Fitting a nanobody to the SfmF adhesin

A proline, its ring set in a largely polar strand, lies at the heart of the site examined here on SfmF, a fimbrial-like adhesin protein from Enterobacterales. The binder is a nanobody of 113 residues. Every structure and outcome below is a computed prediction, and none comes from a laboratory measurement.

Target sequence: MNTLLKHSSLALLIMTAGYNAAMAAVNINITGRVIASPCEVNNNLSNLDVNLGQNIQASTLAAAGAGTTPTPFNLELKSCPVGTDNVKVTFTGTAAAAPQTDMYMNTGVATPLAVELSSGSTILGNNSSLTQPVLSDRSVTYALSARAVTSTGNVTTGSIAAVVQADFTYN

Starting nanobody: DVQLQASGGGSVQAGGSLRLSCVASQNLNTNVPMGWYRQVPGSQRERVALIFSAKTDYAGSVEGRFTISRDNAKNSIYLQMNNLKPEDSAVYYCRAFSPDTYWGQGTQVTVSS

Co-folded model of the target and the binder:
Amino acid sequence: MNTLLKHSSLALLIMTAGYNAAMAAVNINITGRVIASPCEVNNNLSNLDVNLGQNIQASTLAAAGAGTTPTPFNLELKSCPVGTDNVKVTFTGTAAAAPQTDMYMNTGVATPLAVELSSGSTILGNNSSLTQPVLSDRSVTYALSARAVTSTGNVTTGSIAAVVQADFTYN
Amino acid sequence: DVQLQASGGGSVQAGGSLRLSCVASQNLNTNVPMGWYRQVPGSQRERVALIFSAKTDYAGSVEGRFTISRDNAKNSIYLQMNNLKPEDSAVYYCRAFSPDTYWGQGTQVTVSS
Repeated sequence: MNTLLKHSSLALLIMTAGYNAAMAAVNINITGRVIASPCEVNNNLSNLDVNLGQNIQASTLAAAGAGTTPTPFNLELKSCPVGTDNVKVTFTGTAAAAPQTDMYMNTGVATPLAVELSSGSTILGNNSSLTQPVLSDRSVTYALSARAVTSTGNVTTGSIAAVVQADFTYN
Repeated sequence: DVQLQASGGGSVQAGGSLRLSCVASQNLNTNVPMGWYRQVPGSQRERVALIFSAKTDYAGSVEGRFTISRDNAKNSIYLQMNNLKPEDSAVYYCRAFSPDTYWGQGTQVTVSS
């Protein structure tokens, strides 16, 4: 009464245990990313305003290829933590129309002109970048310049405006 | 790509002097930061000196003894190392930062006591 049922039950348990044991191995994939810590950007101000001048004479922009005198300014980071070695800034904005595609579109009224962002002789158009080291005082400085430039000259009177976003990568 | 070649390493007695040179493969304007780093086996590279525009920055351990300089006509930076100490013994590397970070090959400096 009990012998055949006991042997059948034992054989069934053995087959069930065998199937479970064959599927026990798994892979554990461990990933992550270590990044450098951020600095204090622009004295914690969300905007850096650069004024090219309120009284730019139209005669300055009369000739093809003319531009205003470059206006220097600094983009400053400070209190960079130990372990942050260098900082890359990436500039983005609306590129100006050809032939000034390495400059930014003027959204002001004066036309035709574009806004040039530069560091020394390097023009910093849309998607351009610079890398600067963190100094011993834990600061980073980007020495920049901006000016208005016309490809064809004969710029009409009006305002000059461009917005350039700066994004930082800490290394 | 920018290639950097460092030279001028060697052996010197404590109190002596050496001058390191680093030549870039292309003209880098003065707004491109460049510098010297050093590494002792088993340690991370440490910054020794930086130069960019008219500004210099030194590690405290070398300030007053080392002078970084730049010759734009030769696409070169230099490290004048005076009053050398045994703890200045390391492999010295030059570095440039823009548009990306670039390293030169190392040059060995050995200071005997």

Residues are numbered sequentially along each chain, not by an antibody scheme. The proline is target P133, in a strand running from S129. Target V134, L135 and S136 follow in a loop, and D85, N86 and K88 lie on another strand. Each round makes one substitution in the parent, meaning the best nanobody so far.

Round 1. Is D57S, in CDR2, likely to gain or lose affinity for the target?

Result: It is predicted to lose a great deal. Binder D57 rests against target L135 and S136 and hydrogen bonds to S136, including its backbone. With serine, the nanobody cannot be placed reliably on the target. A short hydroxyl side chain is probably a poor stand-in for the carboxylate. The starting design remains the parent.

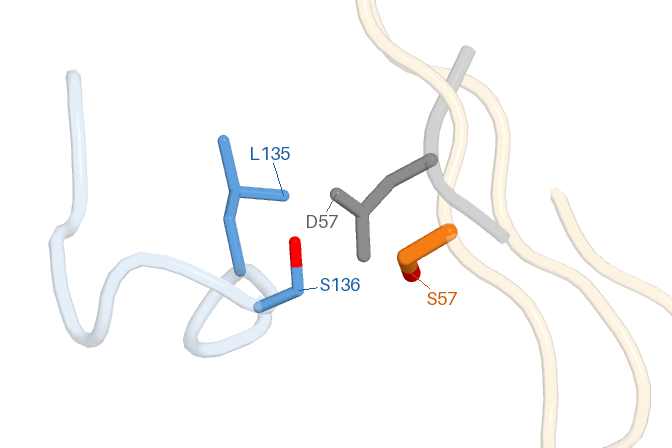
D57S beside target L135 and S136, with the old side chain in gray, the new one in orange and target residues in blue. Each close-up shows one of several predicted models, with close polar atoms joined by dashes; the description keeps to bonds found in a majority of the models.

Round 2. Does D57E weaken or strengthen predicted binding?

Result: It strengthens it. Glutamate preserves the packing on target L135 and S136 and the hydrogen bonding to S136. Binder Y37 and R47, both in the framework, gain hydrogen bonds to target D85, and Y37 also packs against it. Binder K55 leaves target L135, and binder P99 loses its backbone bond to target T131. The longer acid may hold S136 while letting the framework settle toward D85. D57E is carried forward.

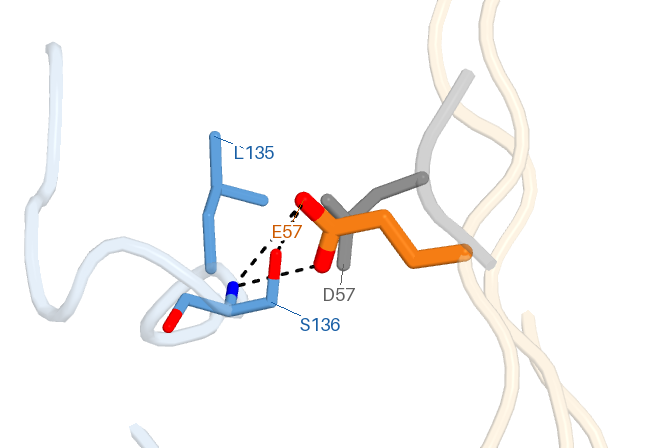
D57E with target L135 and S136.

Round 3. Would N29S, in CDR1, make the binder better?

Result: Probably not; it looks unchanged. Binder N29 hydrogen bonds to target S121 and T122 in the starting design, but has no lasting contact in the current parent. Serine has none either. Binder F97 picks up packing on target Q132 without evident benefit, and N29 stays.

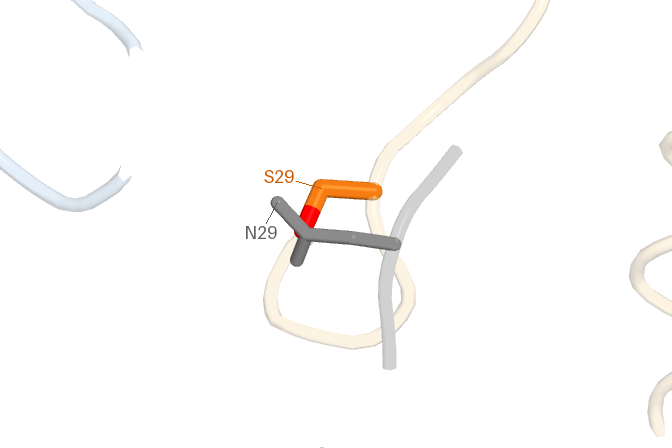
N29S, with no target residue near enough to draw.

Round 4. Is T56I, in CDR2, likely to gain or lose affinity?

Result: Likely neither; predicted affinity holds. Neither threonine nor isoleucine keeps in touch with the target, so the added hydrophobic surface has no partner there. Binder P99 regains its backbone bond to target T131, while binder Y37 stops packing on target D85. The parent is unchanged.

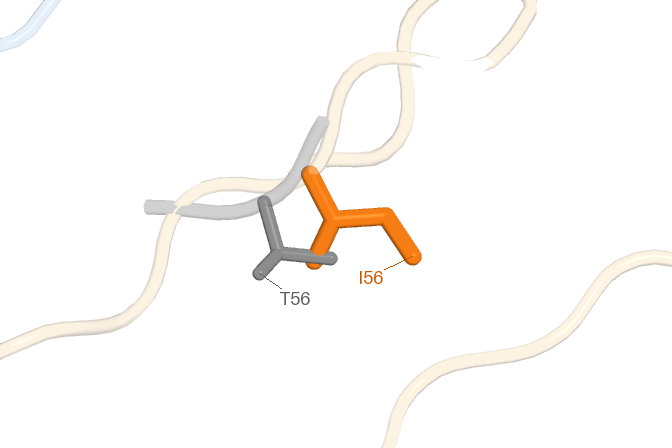
T56I, with no target residue within drawing range.

Round 5. Does F52R, in CDR2, weaken or strengthen binding in the model?

Result: It weakens it. Binder F52 lies against target L135, an aromatic ring on an aliphatic side chain. Arginine gives this up and only grazes target Q132 and T141. Binder R47 also loses its bond to the backbone of target D85, though binder F97 adds packing on Q132. The leucine seems to need a nonpolar partner, and F52 is retained.

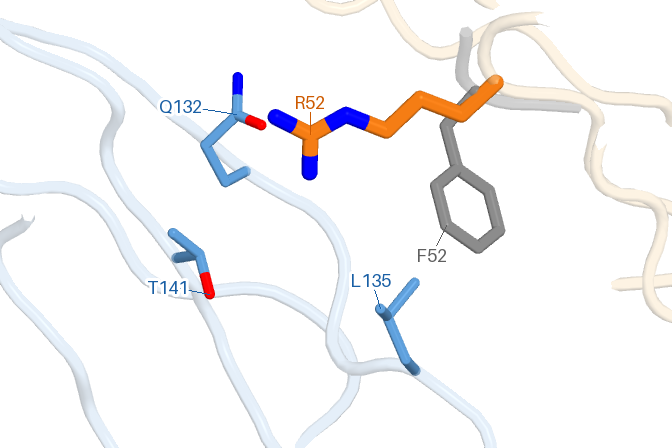
F52R among target Q132, L135 and T141.

Round 6. Would E57P make the binder better?

Result: Probably not; it looks worse. Proline loses the glutamate's hold on target L135 and S136. Binder Y37 parts from target D85 and binder T101 from target T131, and new backbone bonds from binder F97 and P99 to T131 do not compensate. Taken with serine and aspartate, this suggests that position 57 needs an acid that reaches S136. E57 stays.

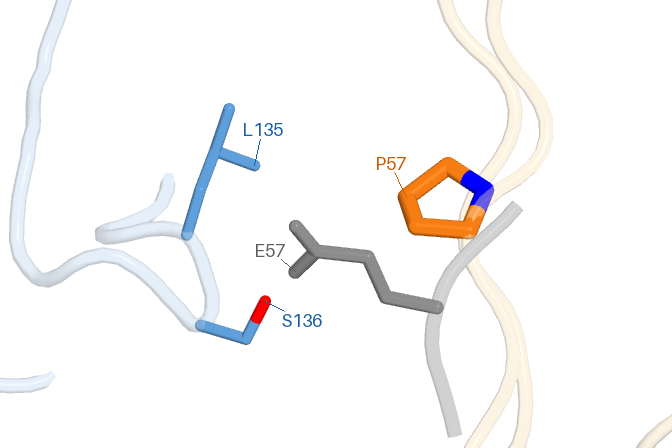
E57P next to target L135 and S136.

Round 7. Is L50V, in CDR2, likely to gain or lose affinity?

Result: A large loss is predicted. Valine still packs on target P133, as leucine does, but binder Y37 loses target D85 and binder T101 loses target T131. The shorter, branched side chain may seat the nanobody differently on the proline, disturbing contacts farther away. The parent keeps L50.

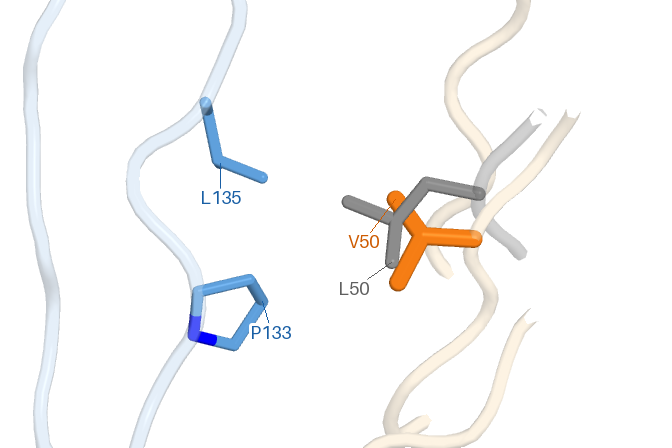
L50V with target P133 and L135.

Round 8. Does F97Y, in CDR3, weaken or strengthen predicted binding?

Result: It weakens it. Both rings pack on target N86, T131 and P133. With tyrosine, binder N29 bonds to target S121 and T122, and binder S98 to the backbone of T131. However, target D85 loses its packing with binder Y37 and both its salt bridge and backbone bond with binder R47. Making room for the hydroxyl may tilt the nanobody away from D85. F97 remains.

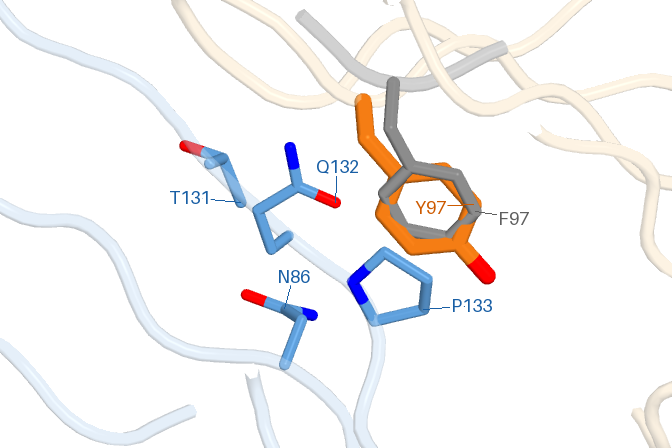
F97Y among target N86, T131, Q132 and P133.

Round 9. Would T101S, in CDR3, make the binder better?

Result: Probably, yes. Serine sits against target T131 just as threonine does. Binder D100 gains a hydrogen bond to T131, and binder F97 gains packing on target Q132. Removing a methyl group plausibly lets CDR3 lie closer to the strand. T101S joins D57E in the parent.

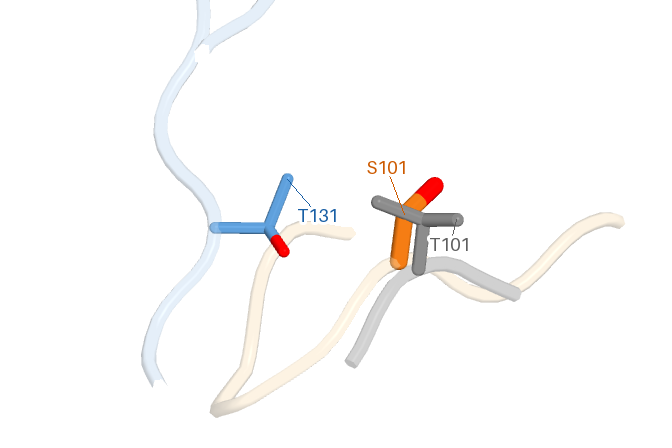
T101S beside target T131.

Round 10. Is L50R likely to gain or lose affinity?

Result: It is expected to lose heavily. Arginine keeps the leucine's packing on target P133 and adds a salt bridge to D85 and a bond to the backbone of V134. Binder P99 and D100 also make new contacts along target L130 to Q132. Yet binder R47 loses its own bond to V134, binder P33 leaves target Q132, and binder E57 leaves target L135. The long, charged side chain may compete with R47 and crowd a spot suited to leucine. L50 is kept.

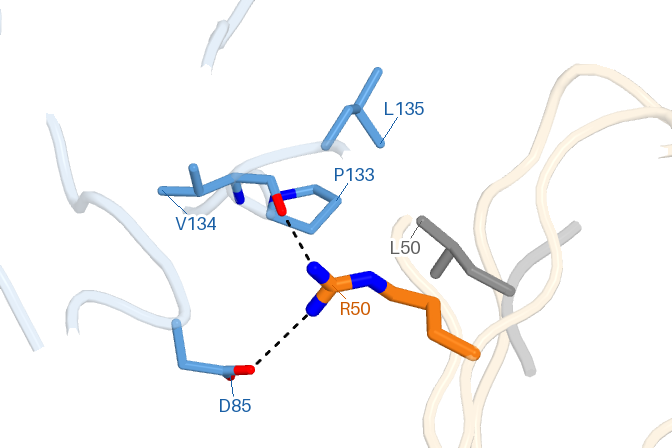
L50R with target D85, P133, V134 and L135.

Round 11. Does P33T, in CDR1, weaken or strengthen modelled binding?

Result: It weakens it. Binder P33 packs on target Q132 and P133. Threonine keeps the P133 contact and trades the Q132 packing for a hydrogen bond. Meanwhile target D85 loses binder Y37 and its salt bridge with binder R47. The rigid proline may help set the angle at which the nanobody sits, and it stays in the parent.

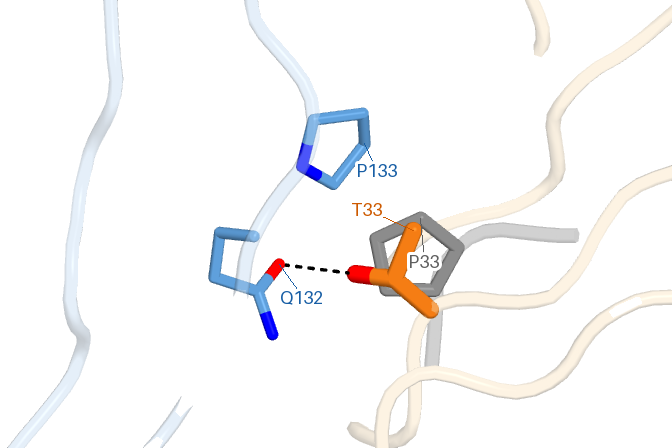
P33T against target Q132 and P133.

Round 12. Would F97N make the binder better?

Result: Probably not; it looks far worse. In this parent, binder F97 spreads across target T131, Q132 and P133. With asparagine, no dependable binding arrangement emerges. A small amide presumably cannot cover the same surface. Since tyrosine also falls short, the preference seems to be for a large ring without a polar tip, and F97 is retained.

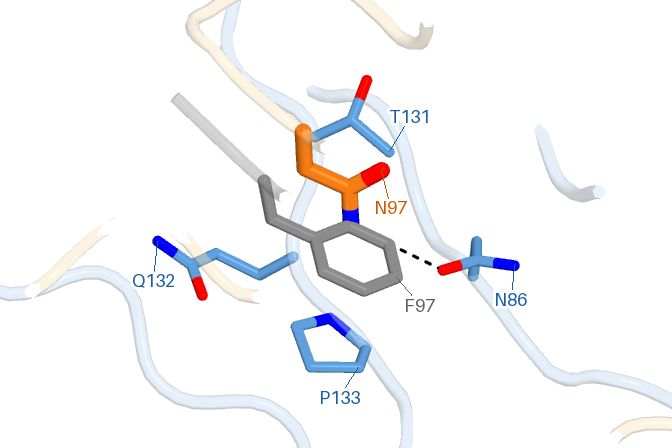
F97N with target N86, T131, Q132 and P133.

Round 13. Is D100K, in CDR3, likely to gain or lose affinity?

Result: Likely neither; computed affinity is about level. Binder D100 hydrogen bonds to target T131 in this parent, whereas lysine just brushes it. Although D100 pairs with target K88 in the starting design, reversing its charge has no clear cost, which suggests that it contributes little. The parent keeps D100.

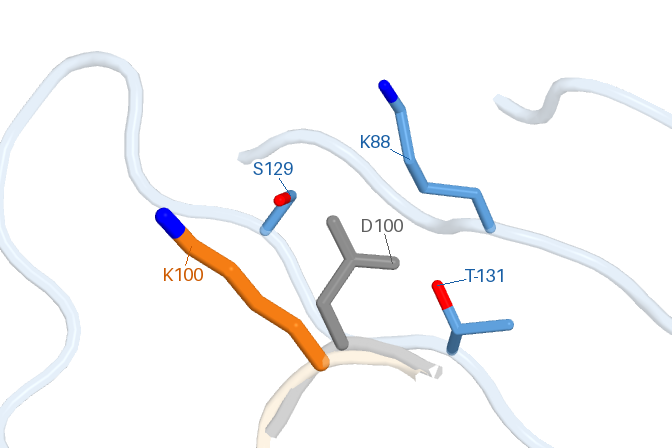
D100K near target K88, S129 and T131.

Round 14. Does S101Y weaken or strengthen predicted binding?

Result: It weakens it. Tyrosine packs on target T131 as serine does and nothing else changes, so the contacts do not explain the drop. Serine outperforming both threonine and tyrosine hints that space here is limited. S101 stays.

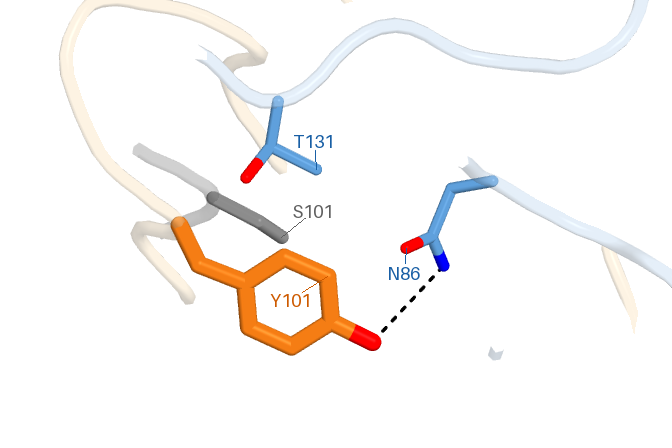
S101Y beside target N86 and T131.

Round 15. Would P99D, in CDR3, make the binder better?

Result: Probably, yes. Binder P99 packs on target T122 and bonds to target T131, backbone to backbone. Aspartate drops the T122 contact but still bonds to T131 through its backbone. Binder S98 gains a backbone-to-backbone bond with T131, while binder D100 loses its bond there. Proline restricts the chain and lacks an amide hydrogen, so replacing it may help the loop align with the strand. P99D is carried forward with D57E and T101S.

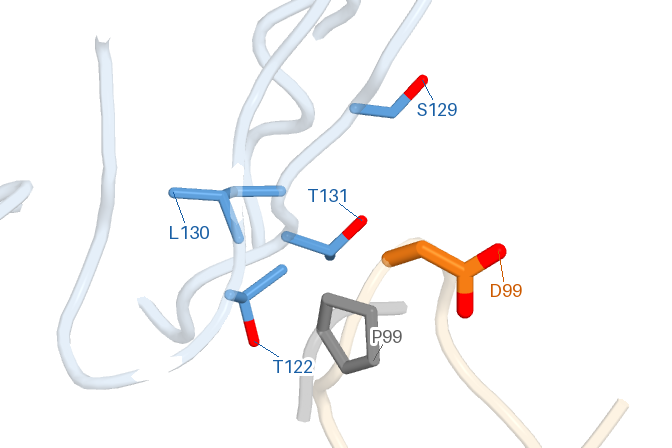
P99D with target T122, S129, L130 and T131.

Round 16. On this newer parent, is T56I likely to gain or lose affinity?

Result: Likely neither; the prediction is again much the same. Both side chains at binder position 56 stay clear of the target, and no other contact shifts. T56 is left in place.

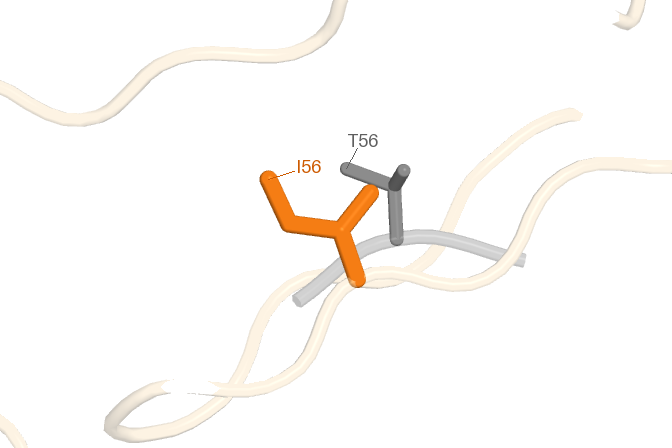
T56I, with no target residue close enough to show.

Round 17. Does D99S weaken or strengthen binding in the model?

Result: Neither; it is steady. Serine keeps the backbone bond to target T131 and adds one to target S129, while binder R47 loses its bond to the backbone of target D85. That serine matches aspartate suggests the earlier gain comes from removing proline, with little owed to the negative charge. D99 remains.

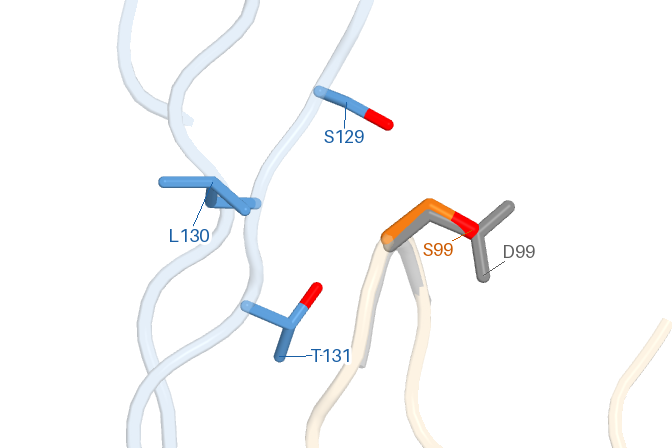
D99S alongside target S129, L130 and T131.

Round 18. Would L50E make the binder better?

Result: Probably not; it looks much worse. Binder L50 rests on target P133, and with glutamate the model finds no convincing way to dock the nanobody. A carboxylate is a poor partner for a proline ring and may also be repelled by target D85. With valine and arginine faring badly too, both leucine's shape and its nonpolar character appear to matter. The parent stands.

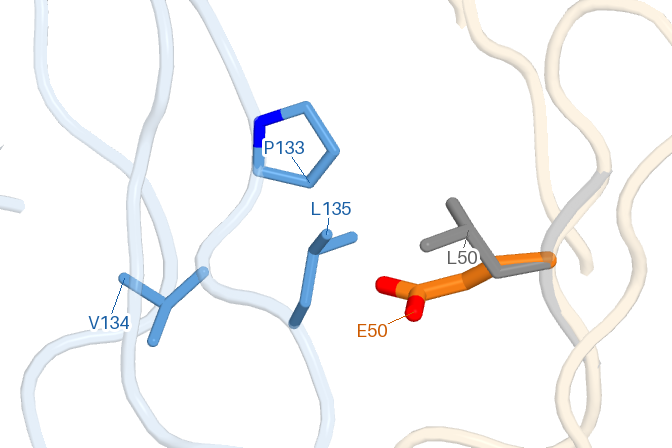
L50E overlaid on the parent's pose, with target P133, V134 and L135.

The best design overall comes from round 15 and carries D57E, P99D and T101S. It is predicted to bind far better than the starting nanobody, and its interface is modelled with confidence.

Final nanobody: DVQLQASGGGSVQAGGSLRLSCVASQNLNTNVPMGWYRQVPGSQRERVALIFSAKTEYAGSVEGRFTISRDNAKNSIYLQMNNLKPEDSAVYYCRAFSDDSYWGQGTQVTVSS

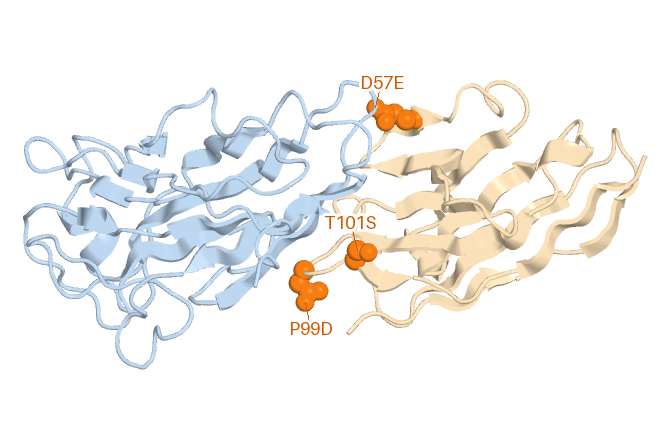
The whole final complex, with the target in pale blue, the binder in pale orange and the side chains that differ from the start as orange spheres.

The predictions favor a nonpolar core around target P133 and L135, supplied by binder P33, L50 and F97 on the proline and F52 on the leucine. Beside it, they favor an acid at binder position 57, preferably glutamate, to hydrogen bond with target S136. Target D85 is met by binder Y37, R47 and R95, a hydroxyl donor and positively charged side chains, and several poorer variants loosen that grip. Along target T131, the preference is for backbone bonding from CDR3, with aspartate or serine at binder position 99 and a small serine at 101. Binder positions 29, 56 and 100 tolerate the substitutions tried, even though D100 forms a salt bridge with target K88 in the final model.

The predictions disfavor charge or a shorter side chain at binder position 50, added polarity at 33, 52 or 97, loss of the acid at 57, proline at 99 and bulk at 101. They also caution against accepting a new hydrogen bond or salt bridge at the expense of the contacts that already seat the nanobody.